Interviewer: The target is a TerB family tellurite resistance protein from Ignavibacteria.

Target sequence: MAFTLLDKSNYLKGLLIIARKDNHLADSEKNILKSIAEKLGFASDFYEETIKNLLGNKHIKDEPIKFSNEKIAASFISDGLKLAFSDKKIHDAEIDWLKTTAVKNSLEEDWFNKELDKIGKESNLSLKSDPTLLSII

Starting binder sequence: NKEEIKKKLKKIKKLLKKIKDLLKKYGSAEELLEFVFIFSFIKDMVESGDIDDEEYLEKQIEKLEKIIEKIEKEIEKIEAAQ

Predicted complex (target, then binder):
Amino acid sequence: MAFTLLDKSNYLKGLLIIARKDNHLADSEKNILKSIAEKLGFASDFYEETIKNLLGNKHIKDEPIKFSNEKIAASFISDGLKLAFSDKKIHDAEIDWLKTTAVKNSLEEDWFNKELDKIGKESNLSLKSDPTLLSII
Amino acid sequence: NKEEIKKKLKKIKKLLKKIKDLLKKYGSAEELLEFVFIFSFIKDMVESGDIDDEEYLEKQIEKLEKIIEKIEKEIEKIEAAQ
């Protein structure tokens, strides 16, 4: 799949928006973010410095994201849900933001609810899964 | 202050449009990934329209001007390779 540079940027940005909503960065969240950032092509020193600067920045807005392609958006929603479930504490703000972002990308709400249920069940069974991004590269 | 904030936001919007046009033309160059990432955060801030921190806006103008400078250097390399 051909990601634009803006798609790659928005993918990592969206995951950072999710990660900063619960005001912590658990090891599971760090691992997911690192894997995805590396696959998207971000240098590790750039990504780590950028995360440090973003978590406390009051001027950064948490706007929903638009991707160039629904397949990329679907992958992002799945990885966002995996990130949100990674510490087994689900916040309504994370789910609401992901749902709004899915709708912005023309994904069906029924699809979102099924994906939420699927990934929630995977988390309850303590199943580890690869980032969805890897299935569409 | 309100007037200075308006002037800085207008300048930021002009710089963002220039970057957008450059990226549309040259946006497959992987060397630009980090600049696209920074650009997207500044774009969201400006589109929200509720920033009243003049010093922060000036810092974003400086970042955008540096991004444009680096993009223009990459374009020189691309054009020289043709």

Designer: All structures and outcomes here are model predictions, so experiments might show different effects on binding.

Interviewer: Rank V36G with F37Y against the starting design: which is predicted to bind more strongly?

Designer: The starting design is predicted to, and the candidate has no reliable placement. On the binder's second helix, Val36 rests against target Leu5 and Leu6, while Phe37 sits among target Ser9, Leu12, Lys13, Leu16, Phe42, Phe46 and Thr50. Glycine removes a side chain and tyrosine brings a hydroxyl into largely greasy surroundings. Either could hurt.

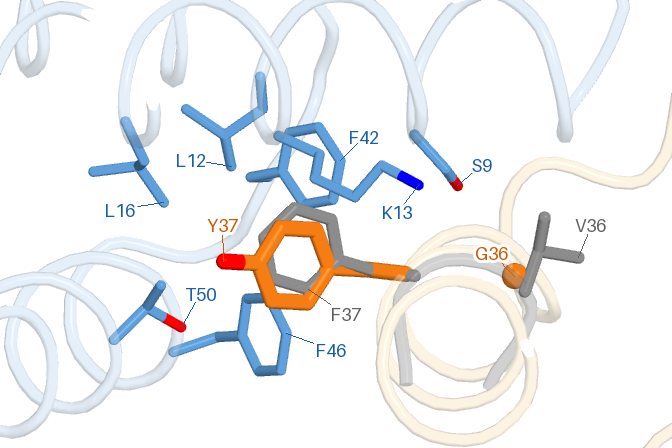
F37Y and V36G, with target residues including Leu12, Phe42 and Phe46; old side chains are gray, new ones orange and target residues blue. Dashes in these pictures mark polar contacts in a single prediction; the text counts only contacts that most of the models share.

Interviewer: Does F37V with F41M improve complementarity?

Designer: No, predicted binding worsens, leaving the new contacts uncertain. Valine probably cannot fill the space of binder Phe37. Further along that helix, Phe41 lies against target Lys13, Leu54 and Ile60, and methionine trades its rigid ring for a flexible chain. Their effects can't be separated.

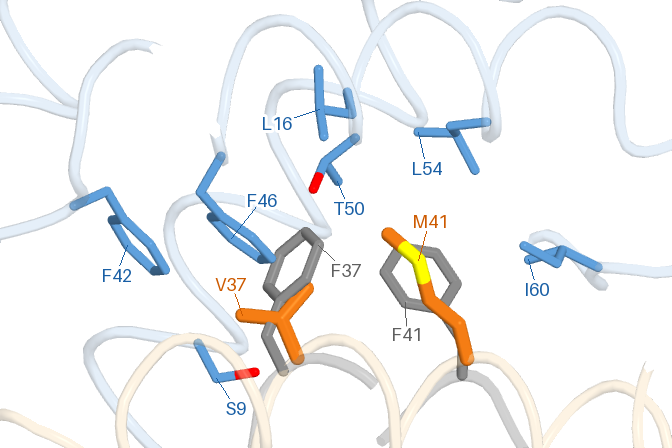
F37V and F41M, with target residues including Phe42, Phe46, Leu54 and Ile60.

Interviewer: Should I expect E34L with D53N to boost binding?

Designer: No, expect a decline, with no dependable pose. Binder Glu34 leans on target Phe46, while Asp53, in a loop, only grazes target His59. Leucine might seem suited to an aromatic neighbour, but both substitutions remove a negative charge, which may matter. The contacts don't settle it.

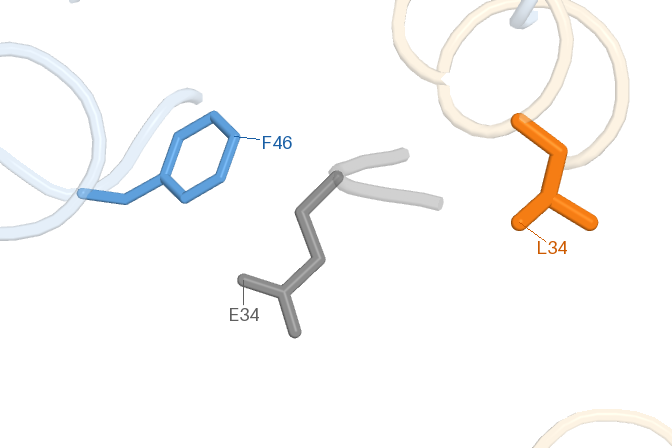
E34L laid onto the earlier design's pose, beside target Phe46.

Interviewer: Is the F41W and Y56N version predicted to be a better binder than the running best?

Designer: No, it's predicted to be poorer, and its position on the target is unresolved. Tryptophan may be too bulky beside target Leu54 and Ile60. Meanwhile, Tyr56 on the binder's third helix loses the ring that lay against target His59.

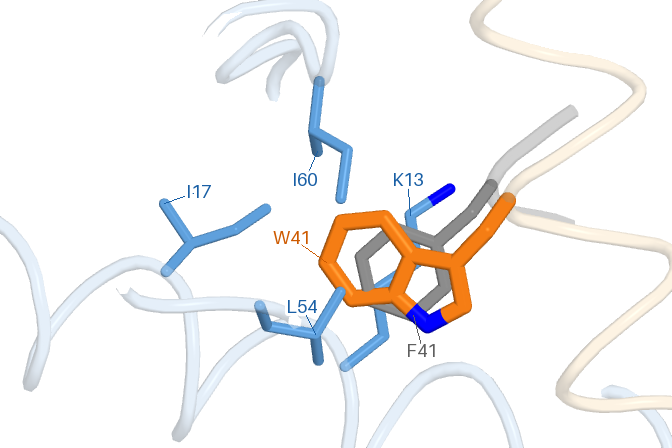
F41W, with target Lys13, Ile17, Leu54 and Ile60.

Interviewer: How does L33T with Y56Q rank against the running best?

Designer: The running best appears stronger in the predictions, and the model can't place the candidate with confidence. Binder Leu33 nestles against target Leu5, Lys8, Gly41 and Phe42. Threonine is shorter, more polar and less suited to a helix, so it plausibly fills that site poorly, though losing the Tyr56 ring may contribute.

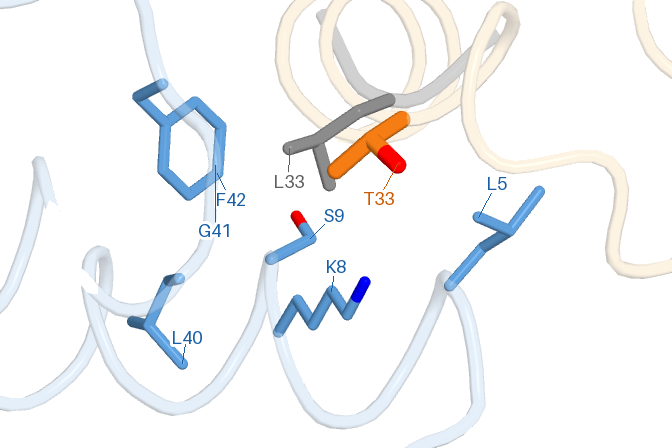
L33T, with target residues including Leu5, Lys8, Gly41 and Phe42.

Interviewer: Does L33H alone improve the fit?

Designer: No, computed binding worsens and no clear pose emerges. This time the loss belongs to binder position 33. I infer that a flat, polar ring is a poor replacement for leucine's branched hydrocarbon between target Leu5 and Phe42.

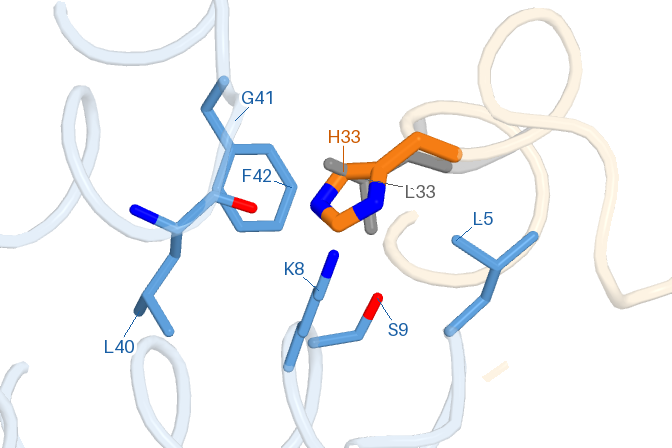
L33H, with target residues including Leu5, Lys8, Gly41 and Phe42.

Interviewer: Would you expect a boost from F37I with Y56Q?

Designer: No, a decline is predicted, again without a trustworthy pose. Isoleucine keeps binder position 37 hydrophobic but may lack the ring's reach toward target Leu12, Phe42 and Phe46. Glutamine also replaces the aromatic partner of target His59, so the cause is ambiguous.

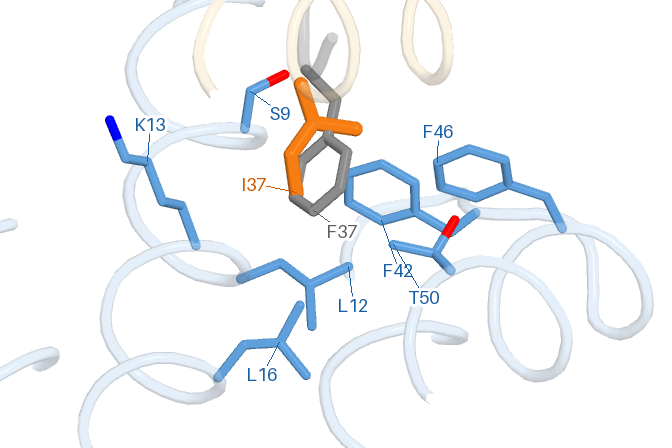
F37I, with target residues including Leu12, Leu16, Phe42 and Phe46.

Interviewer: Is L33F with D53L expected to make a better binder?

Designer: No, a far poorer one in the predictions, with no settled binding position. Phenylalanine is greasy like leucine, but may be too broad for the site by target Gly41 and Phe42. D53L also puts a hydrophobic group in place of the binder's loop charge near target His59.

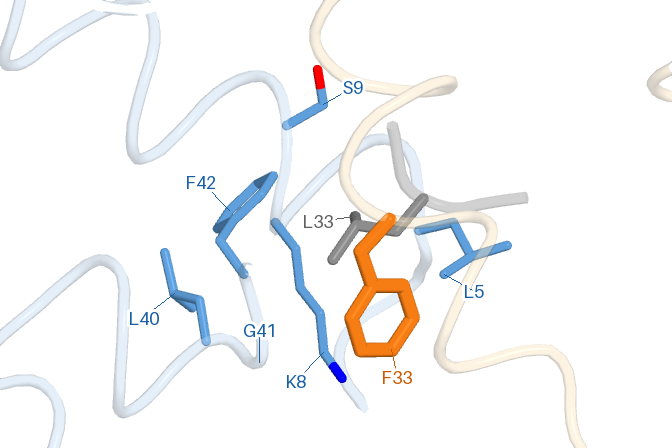
L33F, with target residues including Leu5, Lys8, Gly41 and Phe42.

Interviewer: Which is predicted to bind more strongly, F41L with D44E or the running best?

Designer: The candidate is predicted to be stronger and becomes the running best. Binder Leu41 keeps the contacts with target Lys13, Leu54 and Ile60, and Glu44 keeps the salt bridge to Lys13, although binder Phe37 loses touch with target Leu16. Leucine may fit more comfortably, or the longer glutamate, which also favors helices, may reach the lysine more easily. Neither can take sole credit.

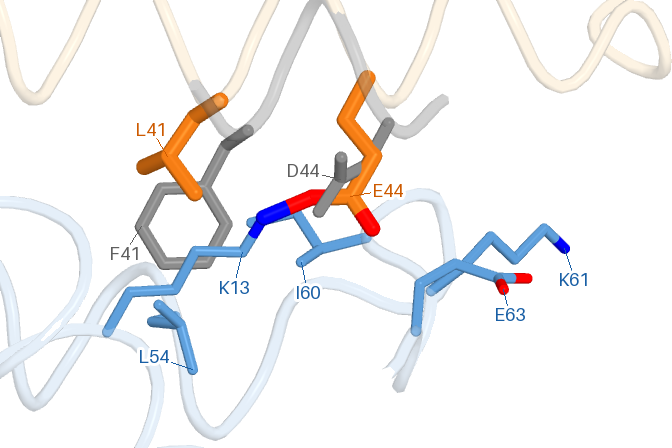
F41L and D44E, with target residues including Lys13, Leu54 and Ile60.

Interviewer: Does L41N improve complementarity on that new background?

Designer: No, predicted binding worsens sharply, and the pose becomes uncertain. Asparagine is close to leucine in size but polar. That suggests target Leu54, Ile60 and the hydrocarbon stem of Lys13 need a nonpolar partner.

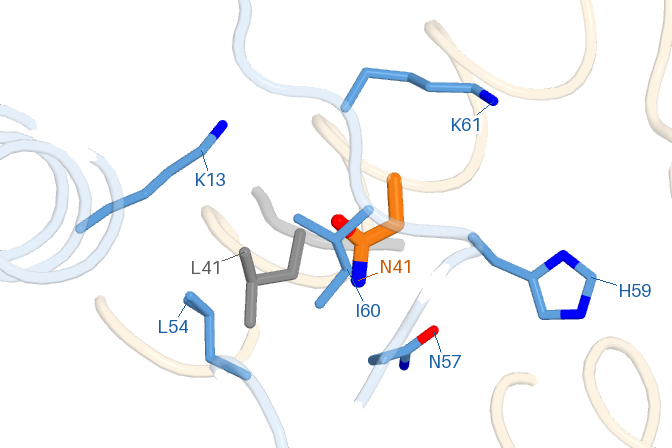
L41N laid onto the earlier design's pose, with target residues including Lys13, Leu54 and Ile60.

Interviewer: Should I expect K20E with E72K to help?

Designer: Yes, a boost is predicted, and both are carried forward. These positions, on the binder's first and third helices, have no consistent contact with the target before or after. Swapping the charges might stabilize the binder's own fold, but the contacts offer no explanation.

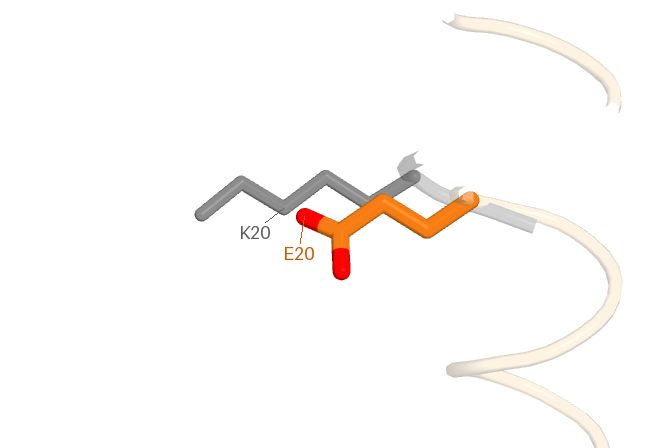
K20E, with no target residue close enough to be drawn.

Interviewer: Is the E34F and F37A version better than the running best?

Designer: No, it's predicted to be much poorer and has no convincing placement. In the running best, binder Glu34 lies against target Phe42 and Phe46 and hydrogen bonds to the backbone of Ala43, which phenylalanine's side chain cannot do. Alanine strips away the binder's Phe37 ring, and a new ring a helical turn away seems not to compensate.

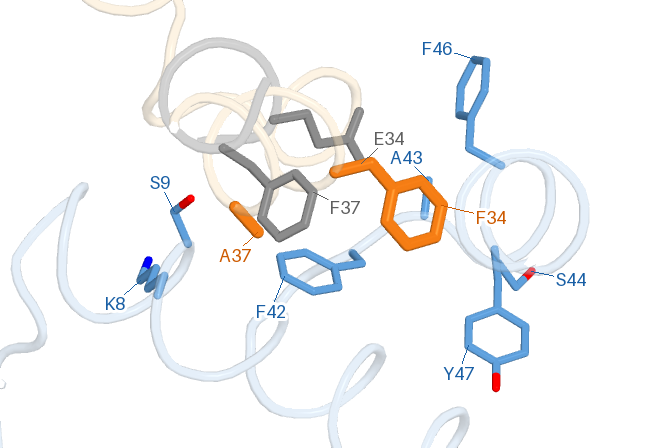
F37A and E34F, with target residues including Ser9, Phe42, Ala43 and Phe46.

Interviewer: Rank S28D with L32R against the running best.

Designer: The running best is predicted to bind more strongly. Binder Ser28 and Leu32, early in the second helix, only brush target Leu5. Asp28 now presses against it, while Arg32 stays marginal. Elsewhere, binder Asp53 gains a hydrogen bond to target His59, and binder Tyr56 meets target Asn57. Added contacts don't guarantee a gain, and charges beside a leucine may be unfavorable.

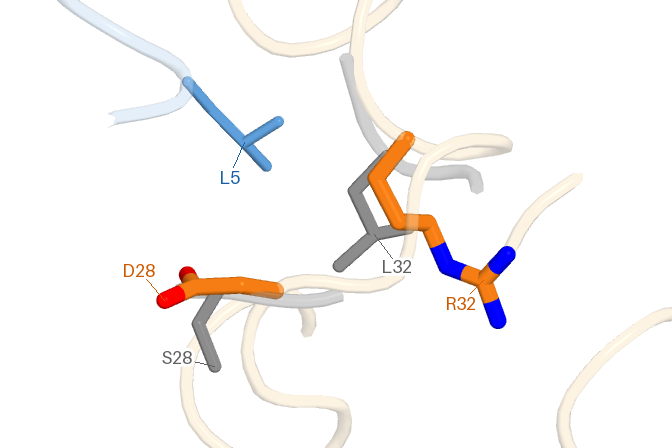
S28D and L32R, beside target Leu5.

Interviewer: Does A29E improve the interface?

Designer: No, modelled binding worsens. Binder Ala29 only skims target Leu5, whereas Glu29 forms a salt bridge with target Lys8. But binder Glu30 loses its own bridge to Lys8 and hydrogen bonds to the backbone of target Ala43 instead, while binder Glu34 loses that bond and its contact with target Phe42. The new charge seems to displace useful interactions, despite an added hydrogen bond from binder Asp53 to target His59.

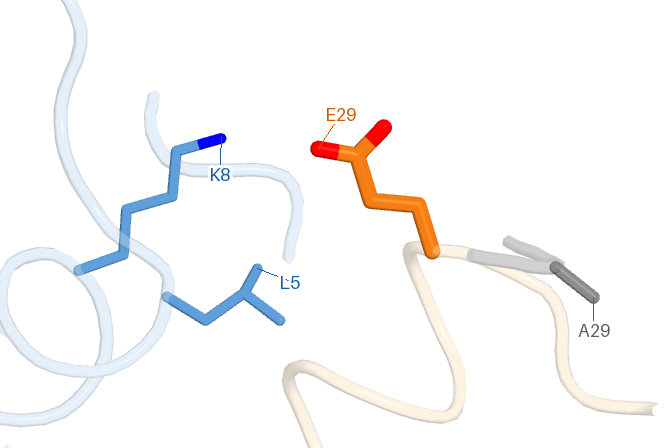
A29E, with the old binder laid onto the new pose, beside target Leu5 and Lys8.

Interviewer: Is a boost likely from F37Y with D50L?

Designer: No, expect a large decline, with no firm pose. Tyrosine again brings a hydroxyl into the pocket by target Leu12, Phe42 and Phe46, and leucine cannot keep the salt bridge from the binder's loop residue Asp50 to target Lys61. Both could be costly.

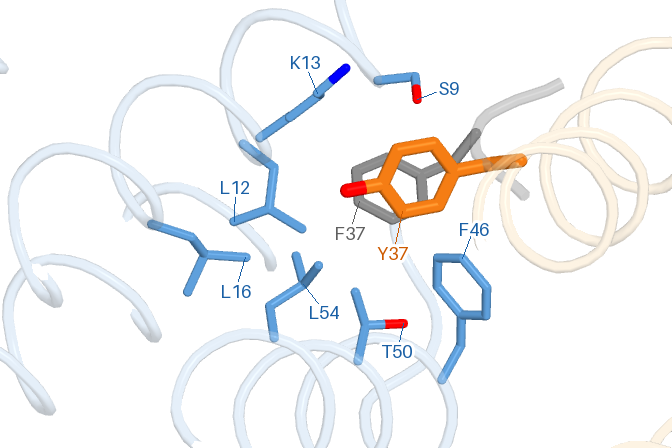
F37Y, with target residues including Leu12, Leu16, Phe46 and Thr50.

Interviewer: Is the S28L version predicted to be a better binder?

Designer: Yes, it's predicted to be far better and becomes the running best. Yet where binder Ser28 grazed target Leu5, Leu28 makes no lasting target contact. Binder Phe37 regains target Leu16 while losing Thr50 and a backbone hydrogen bond to Ser9. Binder Asp50 adds a hydrogen bond to target His59 and lies against Lys61, while binder Ile51 leaves His59. The effect looks indirect, perhaps through steadying or repositioning the second helix.

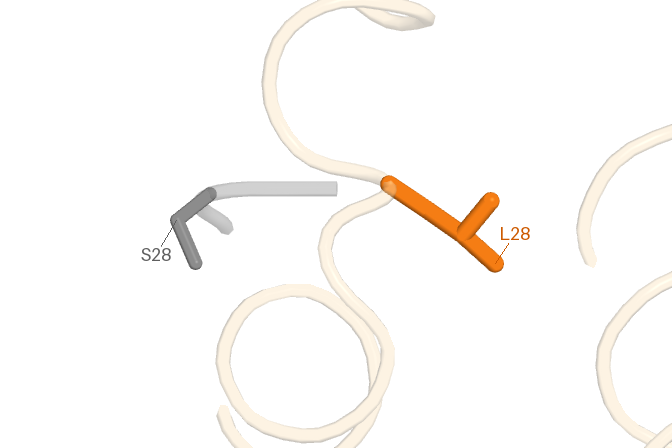
S28L, with the old binder laid onto the new pose and no target residue close enough to be drawn.

Interviewer: Which is expected to be stronger, E30F with L33Y or the running best?

Designer: The running best, by a wide predicted margin. Binder Tyr33 keeps leucine's neighbours and adds a hydrogen bond to target Lys8, and binder Leu32 now rests on target Leu5. However, Phe30 gives up the salt bridge to Lys8 and finds no regular partner. The lost charge pair, a bulky ring at 33, or both may outweigh the gains.

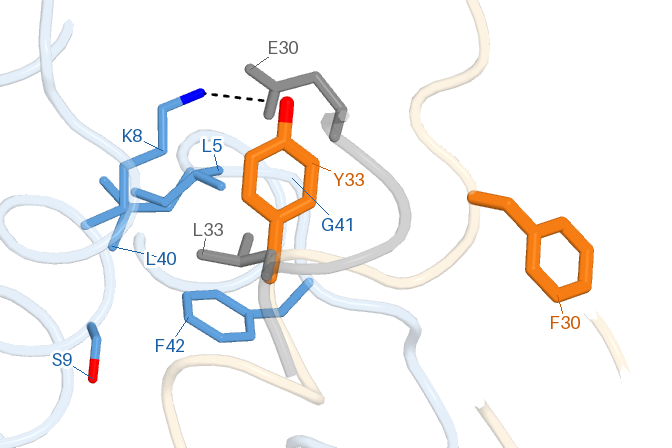
L33Y and E30F, with target residues including Leu5, Lys8, Gly41 and Phe42.

Interviewer: Which design is best overall?

Designer: The one carrying K20E, S28L, F41L, D44E and E72K. It is predicted to bind far better than the start, with a confidently modelled interface.

Final sequence: NKEEIKKKLKKIKKLLKKIEDLLKKYGLAEELLEFVFIFSLIKEMVESGDIDDEEYLEKQIEKLEKIIEKIKKEIEKIEAAQ

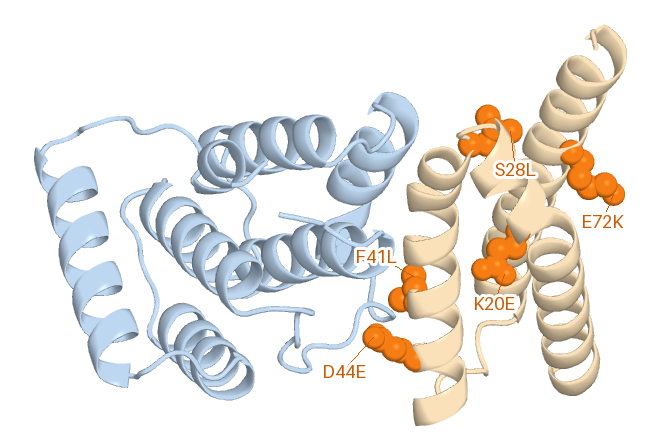
The whole final complex, with the target pale blue, the binder pale orange and side chains that differ from the start as orange spheres.

Interviewer: What does this target want from a binder?

Designer: The predictions favor a hydrophobic stripe along the binder's second helix. Leu33 meets target Leu5 and Phe42, Val36 covers target Leu5 and Leu6, and Phe37 sits among target Leu12, Leu16, Phe42 and Phe46. Binder Ile38 adds contact with target Phe46, and Leu41 ends up against target His59 and Ile60.

Around that stripe, they favor acidic partners for the target's lysines: binder Glu30 for Lys8, Glu44 for Lys13 and Asp50 for Lys61. Binder Glu34 hydrogen bonds to the target's Ala43 backbone, and binder Lys63 pairs with target Glu49. Binder Met45, Asp50, Asp53 and Tyr56 gather around target His59. Away from direct contact, Leu28 and the Glu20 and Lys72 combination are favored too.

They argue against a polar residue at binder position 41, histidine at 33 and a competing acid at 29. Other replacements at 33, and all those at 37, also fare worse, though always alongside another substitution. The safest reading is to keep leucine and phenylalanine there, and to avoid gaining a new contact at the cost of an established one.